Scientist: The target is an immunity protein from Gammaproteobacteria, with this sequence: MIDFEGIYKNESVEDVLLHFAPRTPYPNIDRMYVQYNFDVVGKDQLYPALAKLLREGKLVKDDKGHTLKGPNWKAPAFVTEKKYGIE

The starting minibinder is: MTAEELIRKLKRGDVKTPEELLRQLTEVVATGKVSKEQARELAILARLFFPNYPHYYSRAWDVFEKLLEIIHQ

Predicted complex (target, then binder):
């Protein structure tokens, strides 16, 4: 069972986006922050973090607006360390 | 309807359905008369309204994204 609360509360916004943005639509990530860590969206941290990752080539958008892994993408530490029930 | 009027309705609890909020947000954004501070407040209030209606996050996202663009321009 994935500990989504732990991820959204404890990991940086950039690391959350690196893992989840290629896997789920952005509105779902926004909603998870509303549920588990409202401060992130209340302080307008999510949208600029995505923009930064796009500028850095760590994420890219396809022609349909979907977010994909970019050429500079790397799995965040919480994924490679298999934290929170991530396999 | 103005941005300030919608903000006041949301704070009073006078927006009753997600359909009503989506319609009113769309109308307000279309005026082109939403300040950064008003967009910031609307985005917060909408986020607090829509968690009880998760399907509307997707349906409202085009309008919501316009609020985010105003905030971060």
């Amino acid at each position: 069972m994935i500990d989504f609360e732990g991820i959204y509360k404890n990991e940086s916004v950039e690391d959350v986006l690196l893992h989840f943005a290629p896997r789920t639509p952005y509105p779902n990530i926004d909603r998870m922050y509303v549920q588990y860590n409202f401060d992130v969206v209340g302080k307008d941290q999510l949208y600029p973090a995505l923009a930064k990752l796009l500028r850095e080539g760590k994420l890219v958008k396809d022609d349909k607006g979907h977010t994909l892994k970019g050429p500079n993408w790397k799995a965040p530490a919480f994924v490679t360390e298999k934290k929170y029930g991530i396999e | 309807m103005t941005a300030e009027e919608l903000i006041r309705k949301l704070k009073r609890g006078d927006v009753k359905t997600p359909e009503e909020l989506l319609r009113q947000l769309t109308e307000v954004v279309a005026t082109g008369k939403v300040s950064k501070e008003q967009a910031r407040e609307l985005a917060i209030l909408a986020r607090l309204f829509f968690p009880n209606y998760p399907h509307y996050y997707s349906r409202a996202w085009d309008v919501f994204e316009k609020l985010l663009e105003i905030i971060h321009q």

Colleague: Every structure and binding outcome here is a computed prediction, with no assay behind it.

Scientist: After R47→N, does the binder attach to the target better than before?

Colleague: No, it is predicted to attach far less well. In the parent, meaning the best design so far, R47 forms a salt bridge with target D30 and lies against target V34, F38 and V41. The candidate cannot be placed reliably, probably because asparagine has neither the charge nor the reach.

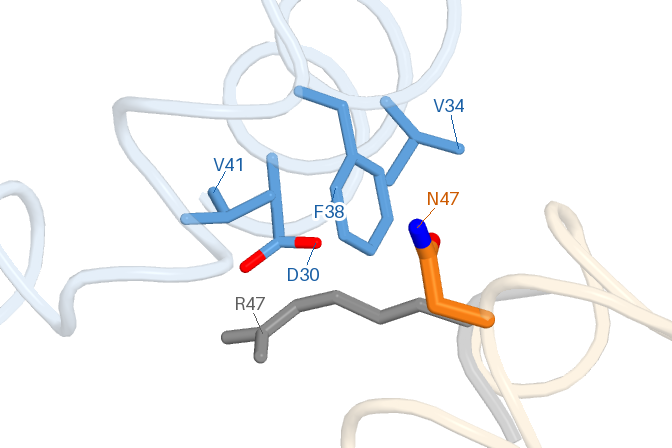
R47→N overlaid on the parent's pose, with the old side chain gray, the new one orange, and target D30, V34, F38 and V41 blue. Dashes in these pictures mark polar contacts in a single prediction; the text goes by what most predictions agree on, which may be fewer bonds.

Scientist: So if I introduce I44→L, does binding go down?

Colleague: No, predicted binding holds steady. Both side chains rest against target F38, so one hydrophobic isomer seems able to replace the other in this parent. With no gain, isoleucine stays.

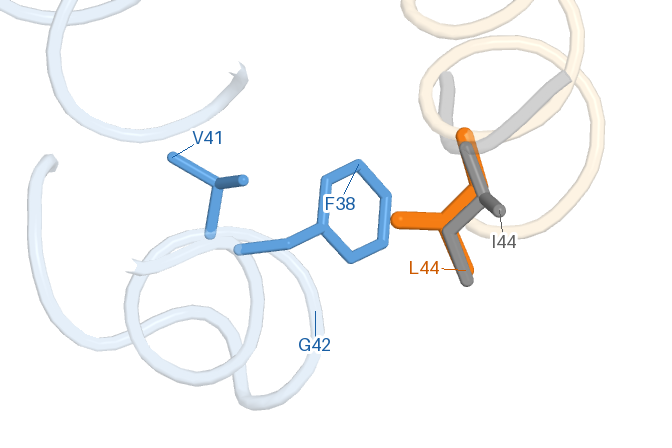
I44→L beside target F38, V41 and G42.

Scientist: Will the target be bound less tightly after I71→H?

Colleague: Yes, less tightly, by prediction. Isoleucine only grazes target D44, whereas histidine hydrogen-bonds to it. Binder H72 also trades packing for a hydrogen bond there, and binder Y57 gains one to target D30. But binder R40 loses its salt bridge to target D44, and binder P54 leaves target R31. The new bonds apparently don't repay the cost.

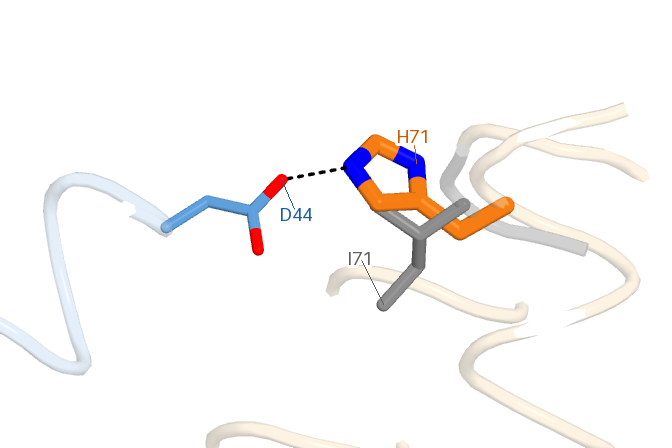
I71→H beside target D44.

Scientist: Is it true that W61→V would leave binding unaffected?

Colleague: No, computed binding drops sharply. The broad tryptophan ring covers target Y26, P27 and D30, and with valine no dependable binding arrangement emerges. A small branched side chain presumably cannot span that surface.

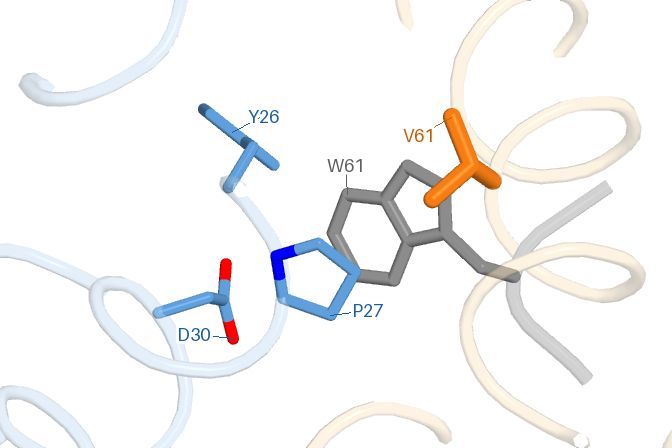
W61→V with target Y26, P27 and D30.

Scientist: Is R40→K a neutral edit as far as binding goes?

Colleague: Yes, it is predicted to be neutral. The salt bridge to target D44 goes, and lysine finds no lasting partner. Binder Y57 gains a hydrogen bond to target D30, while binder P54 loses contact with target R31. The bridge looks dispensable.

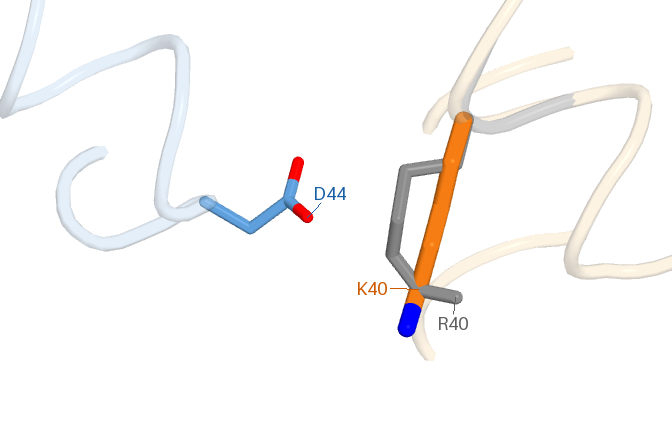
R40→K with target D44.

Scientist: Is R40→N a gain or a loss for binding, in your view?

Colleague: Seemingly neither; the prediction is a wash. Asparagine also has no stable contact, and binder H72 switches from packing against target D44 to hydrogen-bonding with it. Even the positive charge at binder position 40 appears unnecessary. Neither replacement is kept.

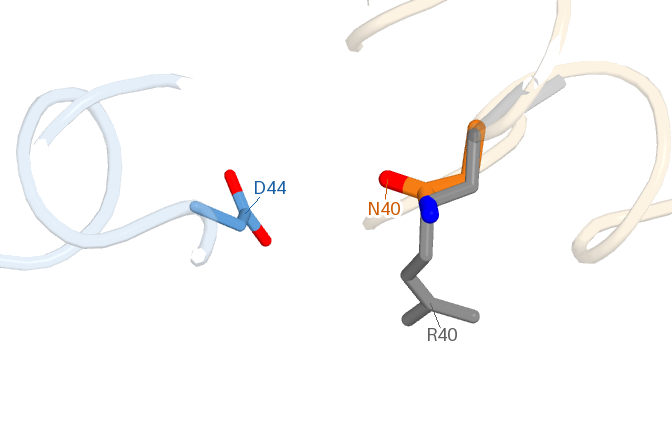
R40→N with target D44.

Scientist: Does the binder attach better after H72→R?

Colleague: No, far less well in the model. Histidine sits against target D44, Y47 and P48, but the arginine candidate has no convincing placement. Although an aspartate is nearby, the bulky charged tip may fit poorly beside the target's tyrosine and proline.

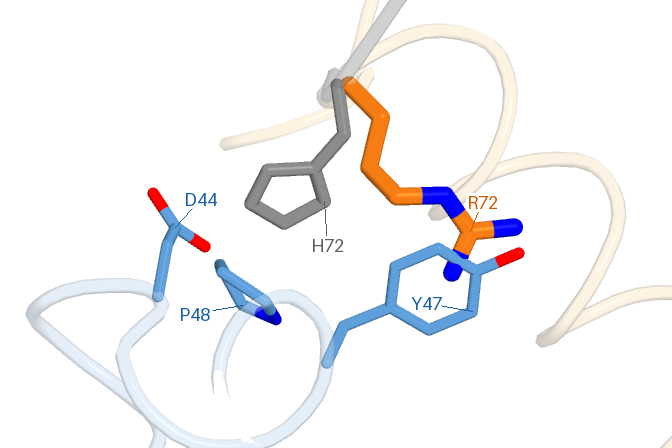
H72→R overlaid on the parent's pose, with target D44, Y47 and P48.

Scientist: If I introduce L68→A, does binding go down?

Colleague: Yes, it is expected to drop. Alanine still touches target Y47, but likely offers the ring less hydrophobic surface than leucine. Binder I44 and Y57 gain contacts with target G42 and D30 respectively, while binder R40 and P54 lose theirs with target D44 and R31.

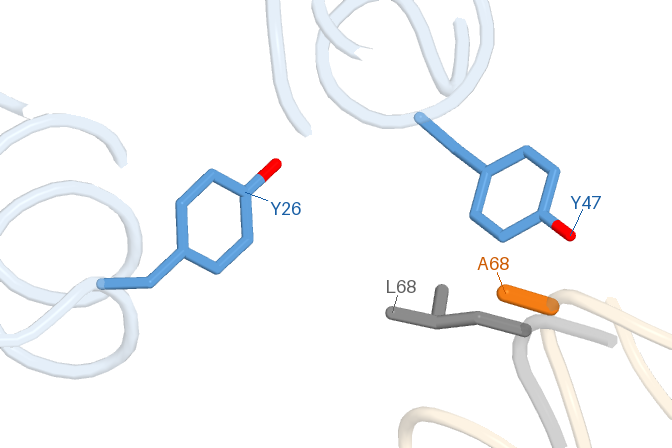
L68→A beside target Y26 and Y47.

Scientist: Will the target be held less tightly after F64→R?

Colleague: Yes, far less tightly, the prediction says. Binder F64 has no consistent target contact, yet the candidate cannot be positioned with confidence. Direct contacts don't explain this. The ring may support the binder's own helices or neighbouring interface side chains.

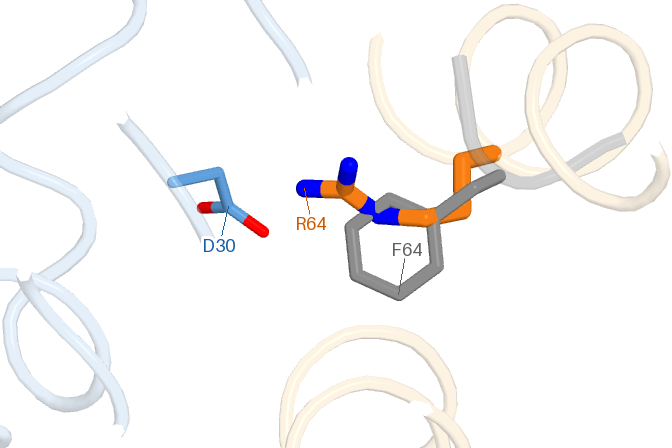
F64→R with target D30.

Scientist: Would H72→N leave binding unaffected?

Colleague: No, predicted binding rises, and this candidate becomes the parent. Where histidine leans on target D44, Y47 and P48, asparagine hydrogen-bonds to that aspartate and still touches the proline. Binder E65 now meets target Y47 through packing and a hydrogen bond, and binder Y57 hydrogen-bonds to target D30. The compact amide may let this helix settle more snugly.

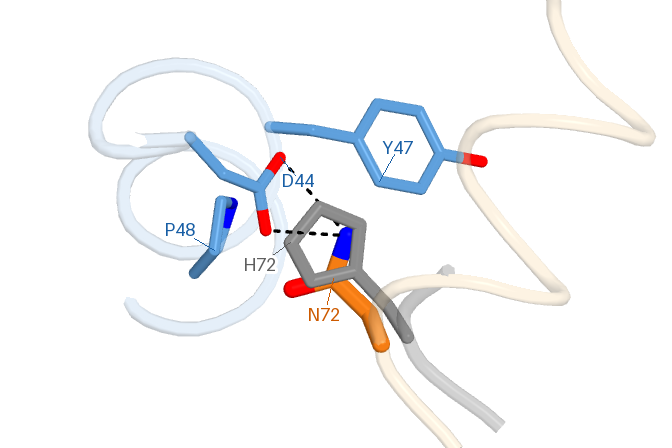
H72→N beside target D44, Y47 and P48.

Scientist: On that parent, is R47→K neutral for binding?

Colleague: No, it is predicted to be highly detrimental. Lysine keeps the charge, but no trustworthy complex results. Since asparagine also fares badly, bridging to target D30 while lying along target V34, F38 and V41 seems to need arginine's reach and flat guanidinium group.

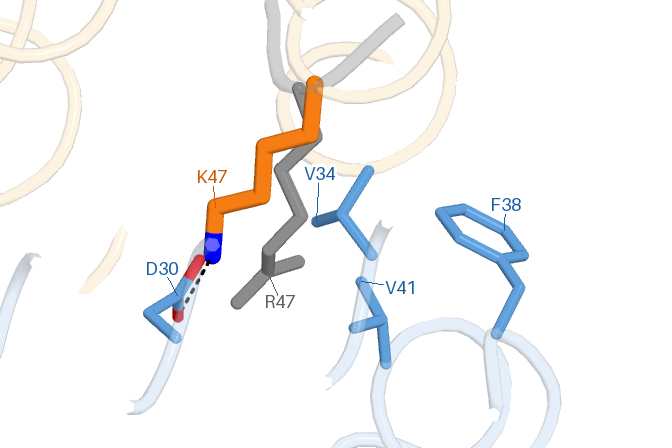
R47→K with target D30, V34, F38 and V41.

Scientist: Do you see F64→I as a gain or a loss?

Colleague: Seemingly a large loss in computed binding. In this parent phenylalanine just brushes target D30, and isoleucine makes no lasting contact. That difference hardly explains the drop. Hydrophobicity alone appears insufficient, which fits a supporting role for the ring's shape.

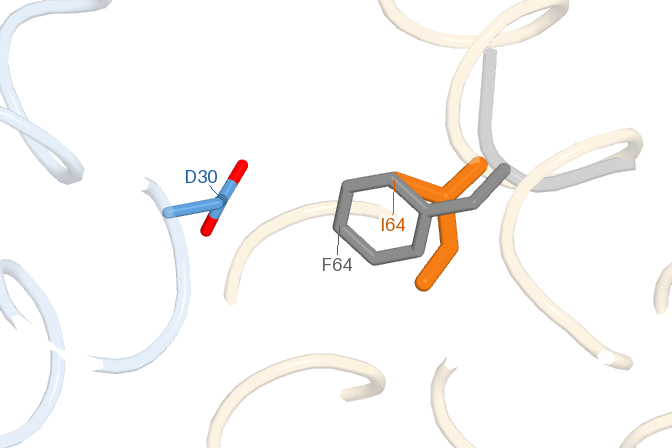
F64→I with target D30.

Scientist: After L68→S, does the binder attach better?

Colleague: No, it is modelled to attach much less well. Leucine here nestles against target Y26 and Y47. Serine keeps the latter contact and hydrogen-bonds to target D44, but binder E65 loses its hydrogen bond to target Y47. Together with alanine, this suggests that the target's tyrosines want a sizeable hydrophobic partner.

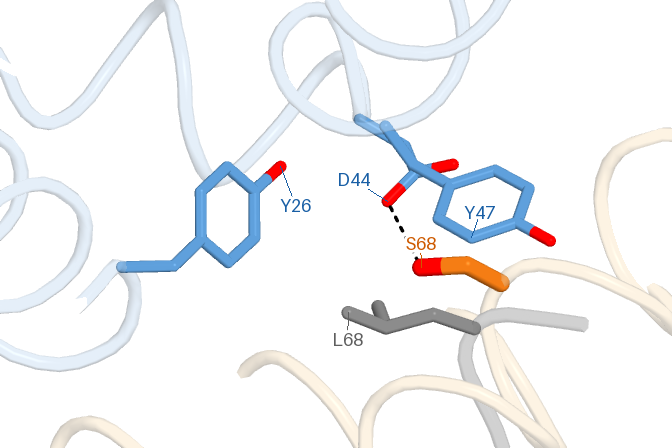
L68→S beside target Y26, D44 and Y47.

Scientist: So if I introduce I44→L into the parent carrying N72, does binding go down?

Colleague: Yes, predicted binding drops steeply. Isoleucine now touches target F38 and G42, while leucine keeps only F38. That modest loss may contribute, but doesn't fully explain the size of the fall. An edit that is neutral in one parent can be costly in another.

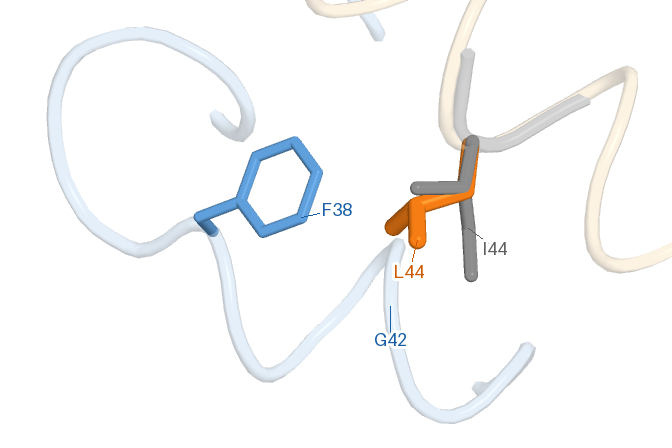
I44→L beside target F38 and G42.

Scientist: Will the target be bound less tightly after N72→M?

Colleague: No, about equally tightly in the prediction. Methionine gives up the hydrogen bond to target D44, keeps target P48, and adds target Y47 and A51. Wider nonpolar contact plausibly offsets the lost bond, so length alone is unlikely to be arginine's problem here. The parent keeps N72.

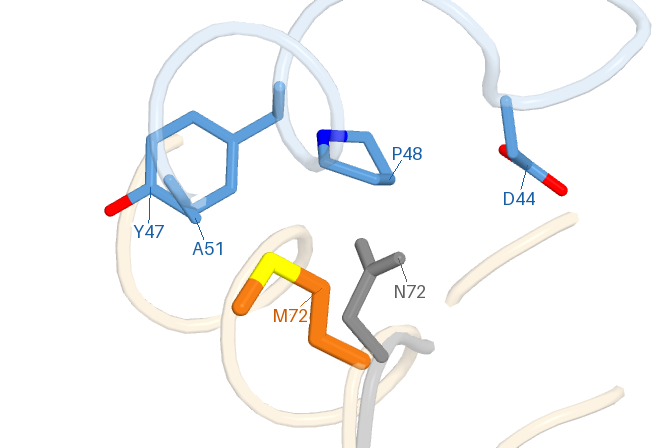
N72→M with target D44, Y47, P48 and A51.

Scientist: Is it true that P51→F would leave binding unaffected?

Colleague: No, computed binding rises greatly. Proline scarcely reaches target V34, whereas phenylalanine lies against target R31, V34 and Q35 and makes a backbone hydrogen bond to R31. Binder Y57 also gains contact with target P27. The ring probably covers unused surface, and removing proline may free the backbone, though these effects cannot be separated. This candidate is the new parent.

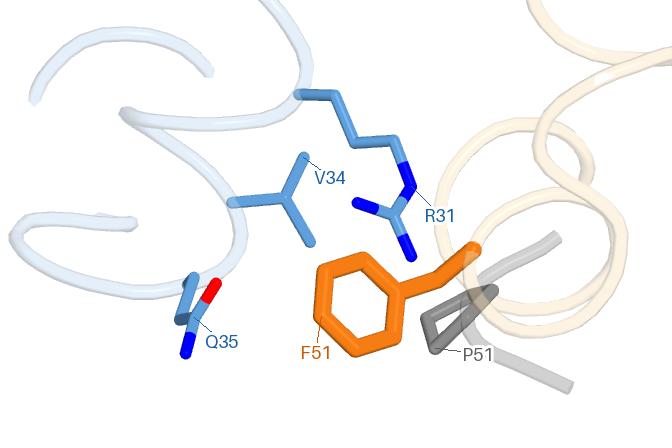
P51→F beside target R31, V34 and Q35.

Scientist: Is L48→D neutral as far as binding goes?

Colleague: No, it is predicted to be detrimental. Leucine presses against target F38, which aspartate hardly touches. A short, charged side chain is likely a poor partner for that nonpolar ring.

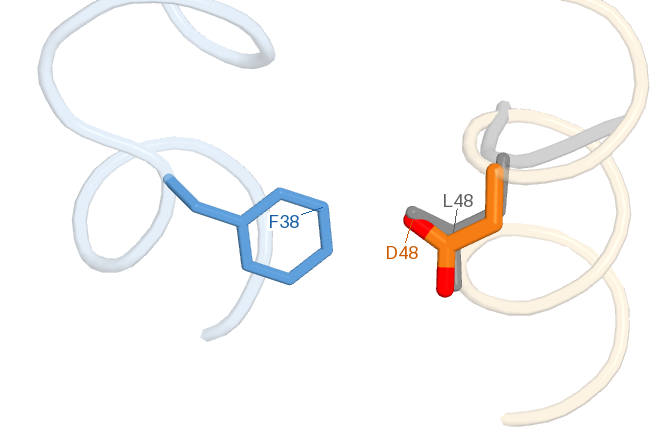
L48→D beside target F38.

Scientist: Would you call I44→N a gain or a loss?

Colleague: Seemingly neither, going by predicted binding. Asparagine retains the contact with target F38 and adds a hydrogen bond to the backbone of target G42, perhaps compensating for its lower hydrophobicity. Binder R47 gains packing against target D30 as binder W61 loses it, and binder L68 picks up target Y26. The parent stays.

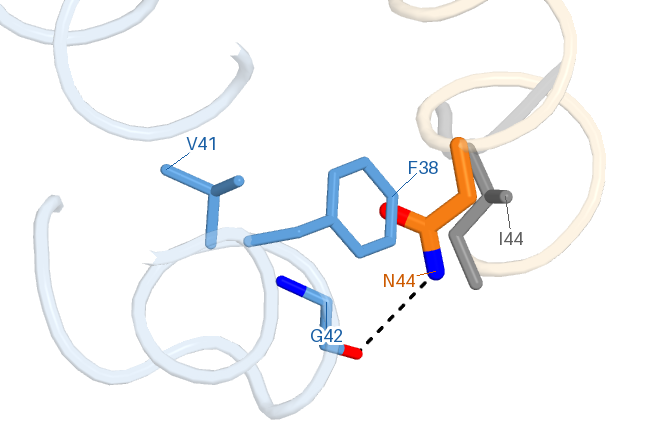
I44→N beside target F38, V41 and G42.

Scientist: Which design comes out best overall?

Colleague: The one carrying H72→N and P51→F. It is predicted to bind far better than the start, with a confidently modelled interface: MTAEELIRKLKRGDVKTPEELLRQLTEVVATGKVSKEQARELAILARLFFFNYPHYYSRAWDVFEKLLEIINQ

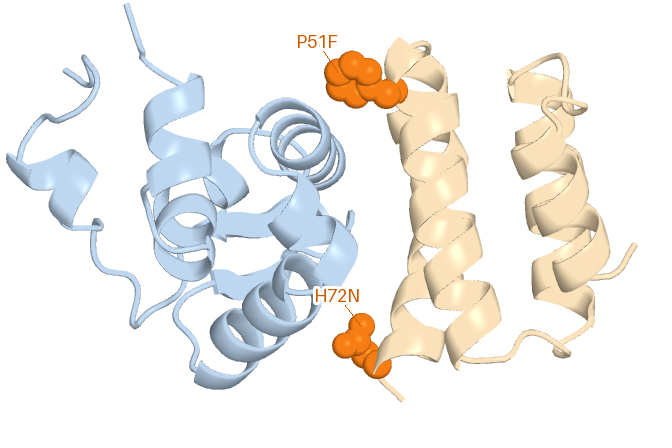
The whole final complex, with the target pale blue, the binder pale orange, and the edited binder side chains F51 and N72 as orange spheres.

Scientist: What does this target want from a binder?

Colleague: The predictions favor arginine at binder position 47 to pair with target D30, tryptophan at 61 over target Y26, P27 and D30, and phenylalanine at 51 against target R31, V34 and Q35. They favor leucines at binder positions 48 and 68, facing target F38 and Y47 respectively, and keeping binder F64 despite its scant contact. Binder position 72 suits asparagine for hydrogen bonding or methionine for packing. Binder Y57 and E65 add hydrogen bonds, though no edit tests them.

Binder position 40 appears tolerant, while its position 44 depends on the side chain and the parent. On the binder, the predictions argue against replacing R47 even with lysine, shrinking W61 or L68, removing the ring of F64, and placing aspartate at 48, histidine at 71 or arginine at 72.